# Interface mutations in a minibinder against a DUF1858 protein

The target was a bacterial DUF1858 domain-containing protein.

Target sequence: MSKQVFTKDMLISDILRIDIRLAPIFMSMGMNCLGCPASQFESLEQACMVHGQDPDYILTALQANYERFQKLDAEKSNEAEAEA

Starting binder sequence: SEEEIEKILEKKFKSMAKVVEKQLKKDDKIDLKLILKLGQEVYEEMVEEVKKKDDEDLDEQDVNFLFTDYFVEFIDKLEEENN

Predicted complex (target, then binder):
Amino acid sequence: MSKQVFTKDMLISDILRIDIRLAPIFMSMGMNCLGCPASQFESLEQACMVHGQDPDYILTALQANYERFQKLDAEKSNEAEAEA
Amino acid sequence: SEEEIEKILEKKFKSMAKVVEKQLKKDDKIDLKLILKLGQEVYEEMVEEVKKKDDEDLDEQDVNFLFTDYFVEFIDKLEEENN
């Protein structure tokens, strides 16, 4: 059921537009200005190269966390009915 | 101690919330760039707090994990108020 949503050539800004809750992953990479104009045209592959990170590792972390956030959102809807 | 770090996180996110709320009232629009800037400042401060304490139980991975929980909760609450 996991679907690959993220690719190495996606812009950091586009990934965060999908779900801003993914930002802590980029913060842990040592990116200094996630919300500034200098980063809005930087791809995931470029950012990983600059910060010495493995883009495949970062992609895996992004996809795992996004799936977790999706499940959390779905559980909130179901929890209102089921957890009584 | 993990509890000390959580107390600092709570305080920092409360301060962050006040700044974001003020911006929302002024511009009537969520500013994602401001949120990212402020969140990154909190994250960097928390890494420094852990280094200062020389806490054997916590490292940067633990900081990232705790920070992520608070950041996600902050985003979820913000979206509830504006949807």

All structures and binding effects described here were predicted by computation, and none was measured experimentally.

## The helix 2 and helix 3 faces

Step 1 combined binder mutations K33Q, G39M and E44N in helix 2 with F71M in helix 3, and ranked worse than the starting design. F71 had lain against target I20, R21, A23 and P24, whereas methionine reached only R21 and P24. Poorer coverage of this largely nonpolar patch may have outweighed a new hydrogen bond from binder Q33 to target Q40.

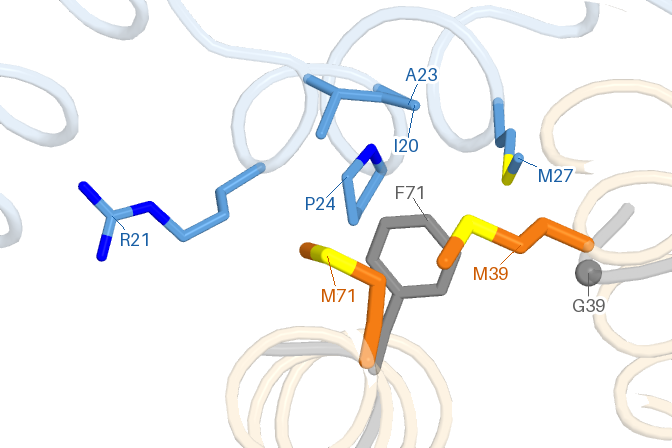
Binder F71M and G39M near target I20, R21, A23, P24 and M27, with old side chains gray, new ones orange and target residues blue. In every panel, a dashed line is a polar contact in that particular model; only those that persist from model to model count as bonds in the text.

In step 2, K33Q, Q40A and E44N left the ranking about the same. Alanine at binder position 40 still touched target M27 but lost contact with N32 and a hydrogen bond to the M31 backbone. Binder N44 gained a hydrogen bond to target N32, possibly compensating.

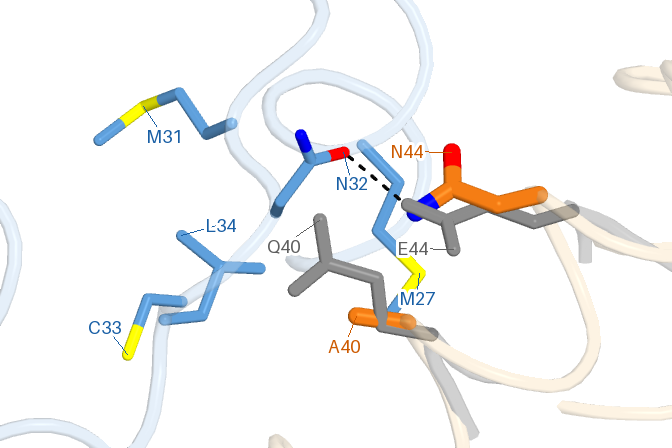
Binder Q40A and E44N beside target M27, M31 and N32.

Step 3 introduced K33Y, G39V and F71W, and ranked about level with the start. Tryptophan kept the phenylalanine's contacts and, having a ring NH, added a hydrogen bond to the target I20 backbone. Binder Y33 hydrogen-bonded to target Q40 and V39 settled against target M27, but binder N64 lost its bond to the target P24 backbone.

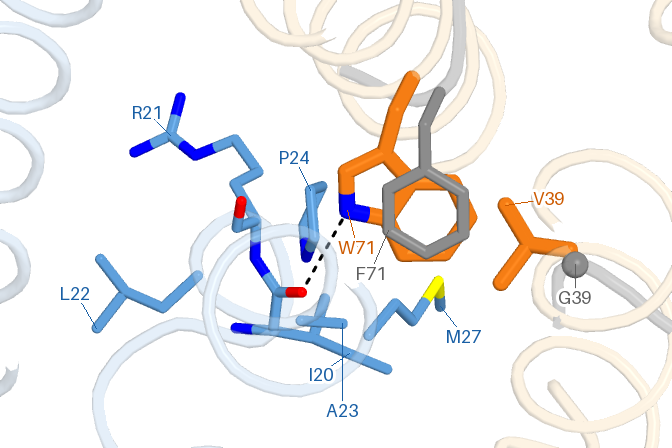
Binder F71W and G39V with target I20, R21, A23, P24 and M27.

K33N, V63A and N64D made little difference in step 4. Asparagine met target G35 as lysine had, and binder position 63 stayed off the interface. D64 gave up the hydrogen bond to target P24 and only grazed S28, suggesting that this bond was dispensable.

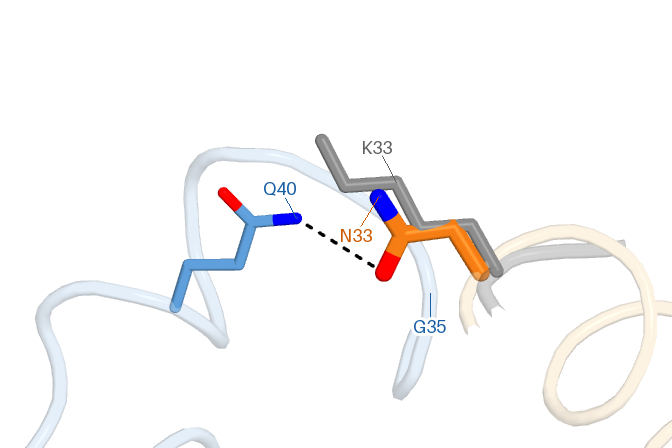
Binder K33N near target G35 and Q40.

## Around target I20, R21 and P24

With L36E, E44S and D76M, step 5 ranked far worse, and the binder could not be placed reliably. Binder L36 had nestled among target L16, I20, L34 and G35, a nonpolar site where burying a carboxylate would probably be costly. D76M also removed the charge that had paired with target R21 and K76, so the cause was not isolated.

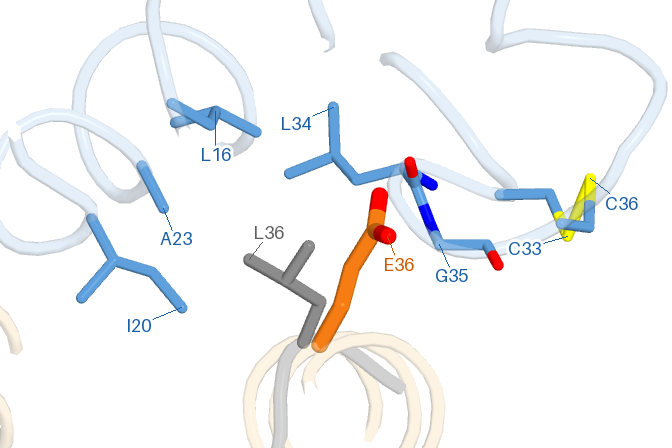
Binder L36E, overlaid on the earlier pose, among target L16, I20, L34 and G35.

Step 6, comprising L32Y, F71I and D76M, ranked worse. The binder shifted, and its position 32 moved from target I20 to R21. The shorter, branched I71 retained only target P24, while M76 traded the salt bridges for packing against target R68, F69 and L72. That new packing apparently did not make up for the losses.

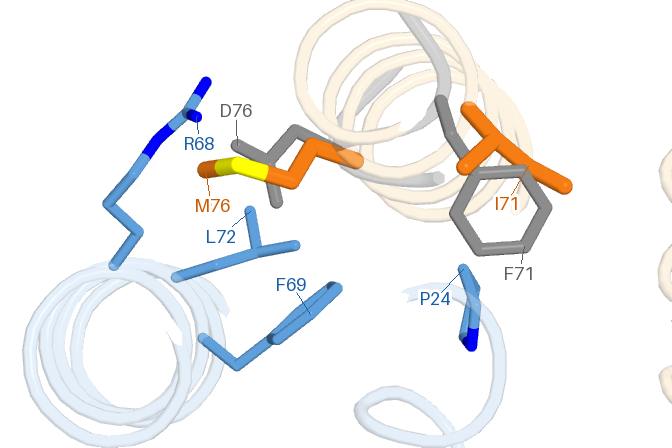
Binder D76M and F71I near target P24, R68, F69 and L72, with the old binder overlaid on the new pose.

Y43F, T68Y, F71Y and D76W ranked far worse in step 7, with no dependable model of the complex. Binder T68 and F71 had both rested on target P24, so enlarging them together may have crowded that spot. Loss of the acidic D76 was another plausible cause.

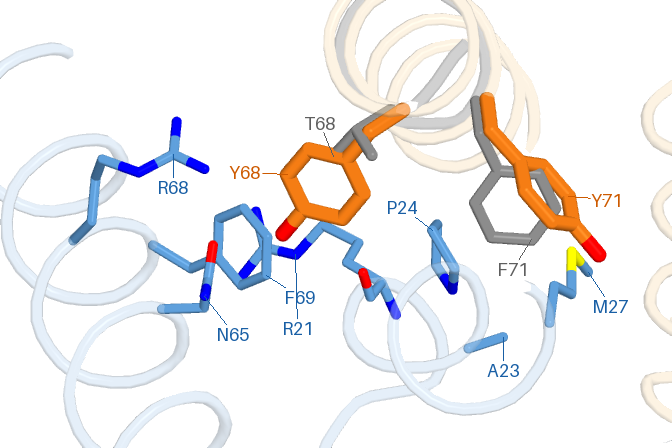
Binder T68Y and F71Y, overlaid on the earlier pose, near target R21, P24, M27 and F69.

Step 8 brought together E4T, L32Y, F65A and F71W. It ranked better and became the running best, carrying all four mutations forward. W71 hydrogen-bonded to the target I20 backbone and spread across R21, A23, P24 and M27. Y32 stayed on target I20, and binder positions 4 and 65 made no lasting contact. Elsewhere, binder E80 gained a salt bridge to target K76, while N64 lost its backbone bond. The broad tryptophan ring may have helped, but it had brought no net gain in step 3 and could not be credited alone.

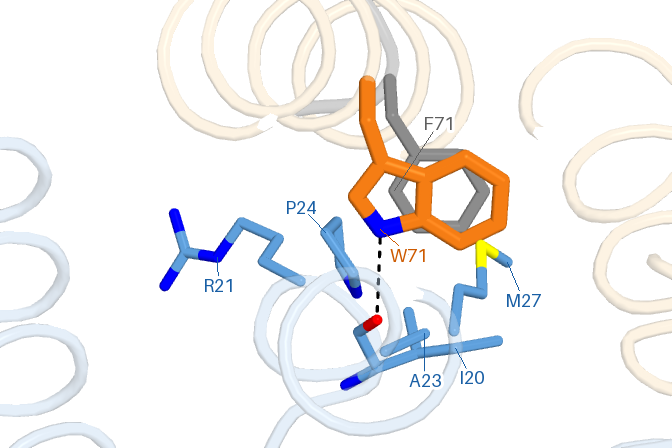
Binder F71W against target I20, R21, A23, P24 and M27.

## Around target M27, S28 and F69

In step 9, Y43K, Q61R, D69S and V72L ranked far worse than the running best, and no reliable binding mode emerged. Binder Y43 had covered target M27 and S28, and V72 had met target R21 and F69; the other mutated residues were peripheral. The added positive charge may have been unfavorable near the target's methionine and arginines.

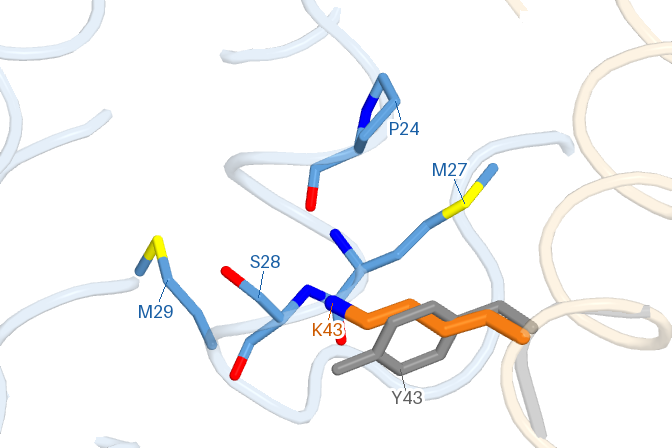
Binder Y43K, overlaid on the earlier pose, beside target P24, M27 and S28.

Step 10 tested Y43R, F67L, V72L and E80I, and ranked worse. R43 kept target M27 but lost S28, L67 withdrew from target P24 and only brushed M27, and I80 could not pair with target K76. L72 preserved the valine's contacts, which pointed toward the other mutations as likelier causes.

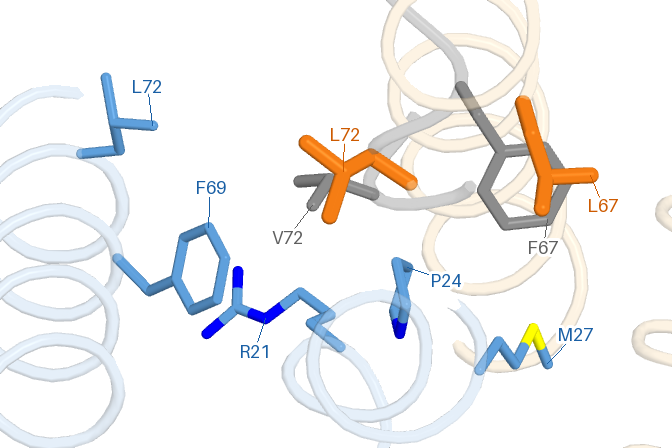
Binder V72L and F67L with target R21, P24, M27 and F69.

The ranking hardly moved in step 11, with K33N, the loop mutation D57G and the reversion W71F. N33 rested on target G35, and G57 made no stable contact. Phenylalanine covered target R21, A23, P24 and M27 without the bond to I20, suggesting that ring packing mattered more than that hydrogen bond.

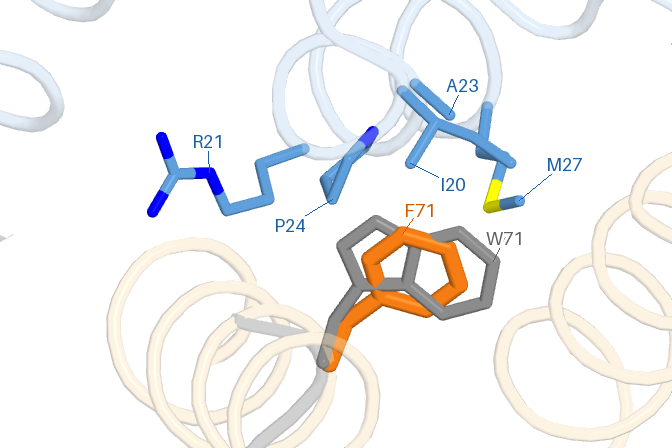
Binder W71F against target I20, R21, A23, P24 and M27.

Y43N, E44M, F67I and V72I, in step 12, ranked on a par with the running best. Removing the rings at binder positions 43 and 67 reduced packing, but N43 hydrogen-bonded to the target M27 backbone. Binder N64 also regained its bond to target P24 and reached S28, perhaps offsetting the loss. I72 matched the valine's contacts, and M44 only skimmed target N32.

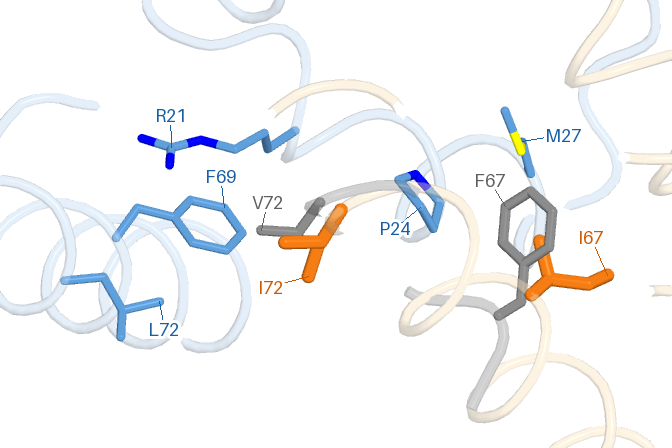
Binder V72I and F67I with target R21, P24, M27 and F69.

Step 13 combined E6K, Q40S, W71F and I75V, with essentially no change in rank. Binder S40 touched target N32 but lacked glutamine's contact with M27 and its bonds to the M31, N32 and L34 backbone. F71 still covered target A23, P24 and M27, V75 kept target I20 and R21, and K6 lay outside the interface. The remaining packing appeared sufficient.

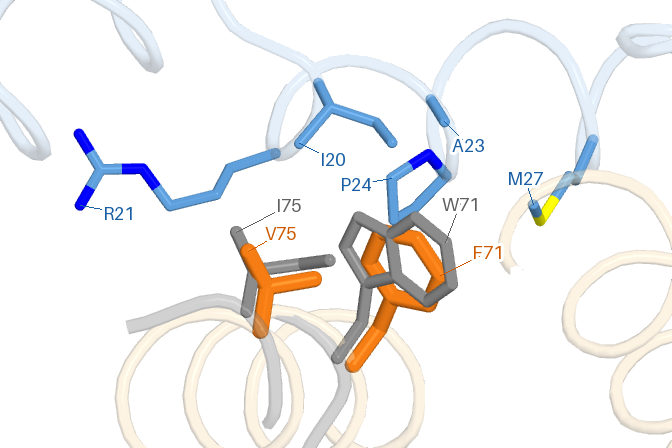
Binder W71F and I75V near target I20, R21, A23, P24 and M27.

## The target's M31–G35 loop and neighboring helices

A variant carrying L36F, Y43M and V72F ranked worse in step 14. F36 kept target L34 but exchanged L16, I20 and G35 for A23 and M27, suggesting that the ring fitted the leucine's site poorly. M43 lost target S28, while F72 added target L72. Binder Q40 also lost its bond to target L34, and E80 its salt bridge.

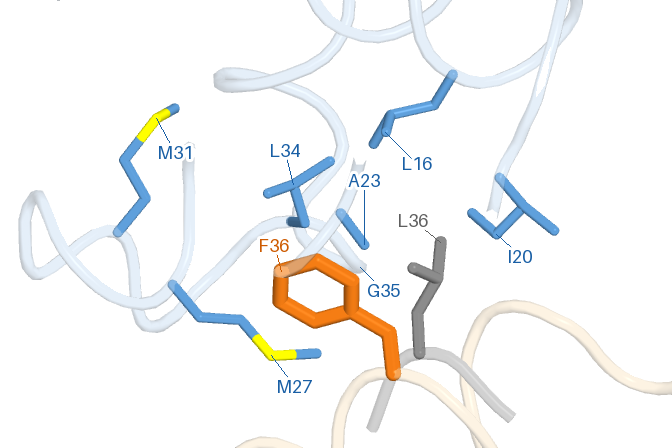
Binder L36F among target L16, I20, A23, M27, L34 and G35.

K22A, K33N and Q40S ranked better in step 15, and all were kept in the new running best. A22, in helix 1, made no persistent contact, and N33 sat against target G35, which lysine had only grazed. S40 again traded its backbone bonds for contact with target N32. Binder E44 now packed against and hydrogen-bonded to that asparagine, and N64 regained its bond to target P24. Shorter side chains may have let helix 2 settle against the loop, although K33N and Q40S had each appeared earlier without a gain.

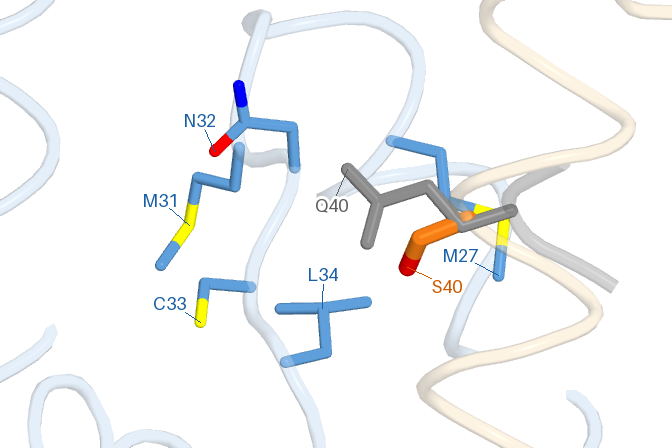
Binder Q40S beside target M27, M31, N32 and L34.

Step 16 applied L36M, Y43N, E44M and D76Y, and ranked worse than the new running best. M36 kept the leucine's partners, but N43 lost target S28, and the hydrogen bonds from binder positions 44 and 64 disappeared. Y76 leaned on target K76 with no salt bridge to it or to R21. The lost polar pairings were a plausible explanation.

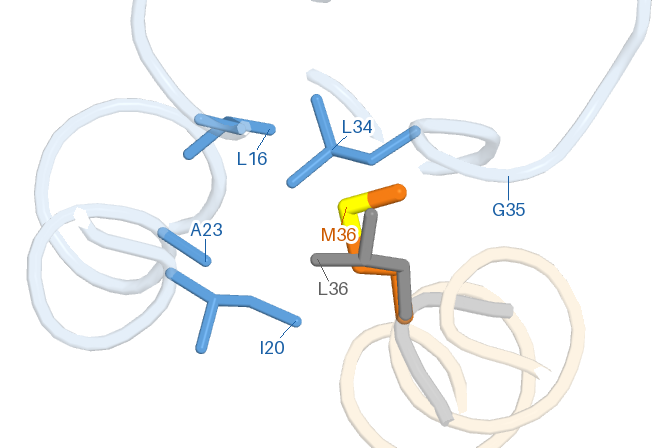
Binder L36M among target L16, I20, L34 and G35.

After E44T, V72I and D76E in step 17, the ranking was about unchanged. Glutamate preserved the salt bridges to target R21 and K76, though it approached the like-charged D73, and I72 kept target R21 and F69. T44 lost the hydrogen bond to target N32, implying that this bond was not essential.

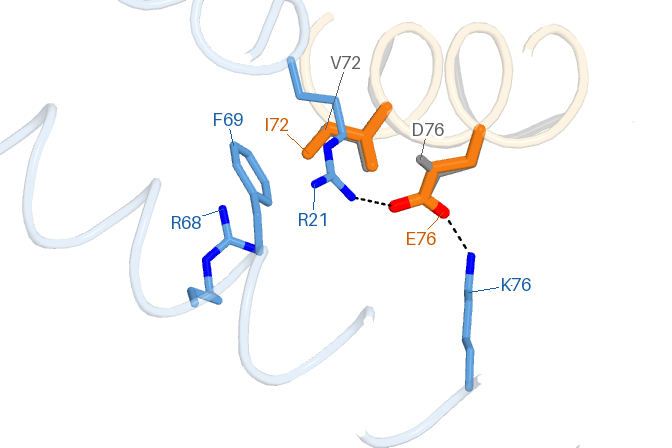
Binder D76E and V72I with target R21, R68, F69 and K76.

Step 18, with N64F, T68V, W71D and V72I, ranked far worse and gave no trustworthy placement. W71D put a small, charged group where a large ring had covered target I20, R21, A23, P24 and M27, making it the likeliest cause. V72I had been tolerated before, but N64F and T68V, both beside target P24, may have contributed.

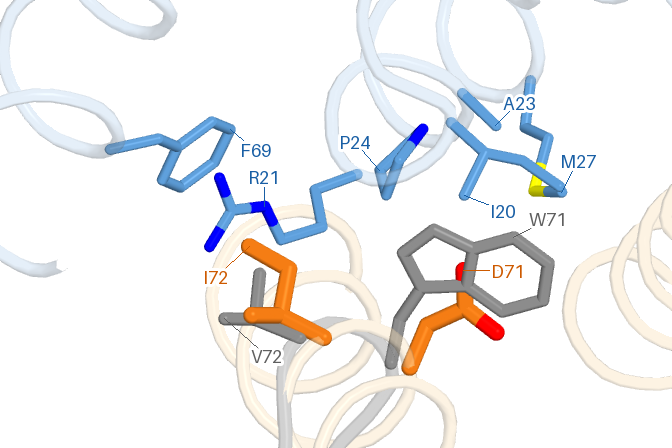
Binder W71D and V72I, overlaid on the earlier pose, near target I20, R21, P24, M27 and F69.

## The whole interface

The best design came from step 15 and ranked far better than the start, with a confidently predicted interface. It carried E4T, K22A, L32Y, K33N, Q40S, F65A and F71W.

Final binder sequence: SEETIEKILEKKFKSMAKVVEAQLKKDDKIDYNLILKLGSEVYEEMVEEVKKKDDEDLDEQDVNALFTDYWVEFIDKLEEENN

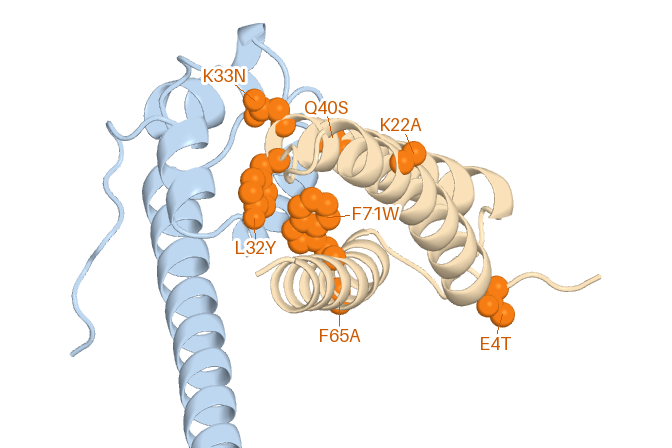
The final complex, with the target pale blue, the binder pale orange and side chains that differ from the start as orange spheres.

Because mutations always came in groups, preferences at single positions remained inferences. The predictions favored a nonpolar center, with leucine at binder position 36 against target L16, I20, L34 and G35, and tryptophan or phenylalanine at 71 over target A23 and P24. Valine or isoleucine suited positions 72 and 75, beside target R21. Binder Y43 and F67 covered target M27, although asparagine and isoleucine were tolerated there together.

At the edges, the predictions favored aspartate or glutamate at binder position 76, facing target R21 and K76. Short polar residues at 33 and 40 suited the target loop in combination, and individual hydrogen bonds were often expendable. The changes to avoid, each seen only in designs that ranked worse, were replacing L36, placing an aliphatic residue, tyrosine or aspartate at 71, putting a positive charge at 43, and removing the acid at 76.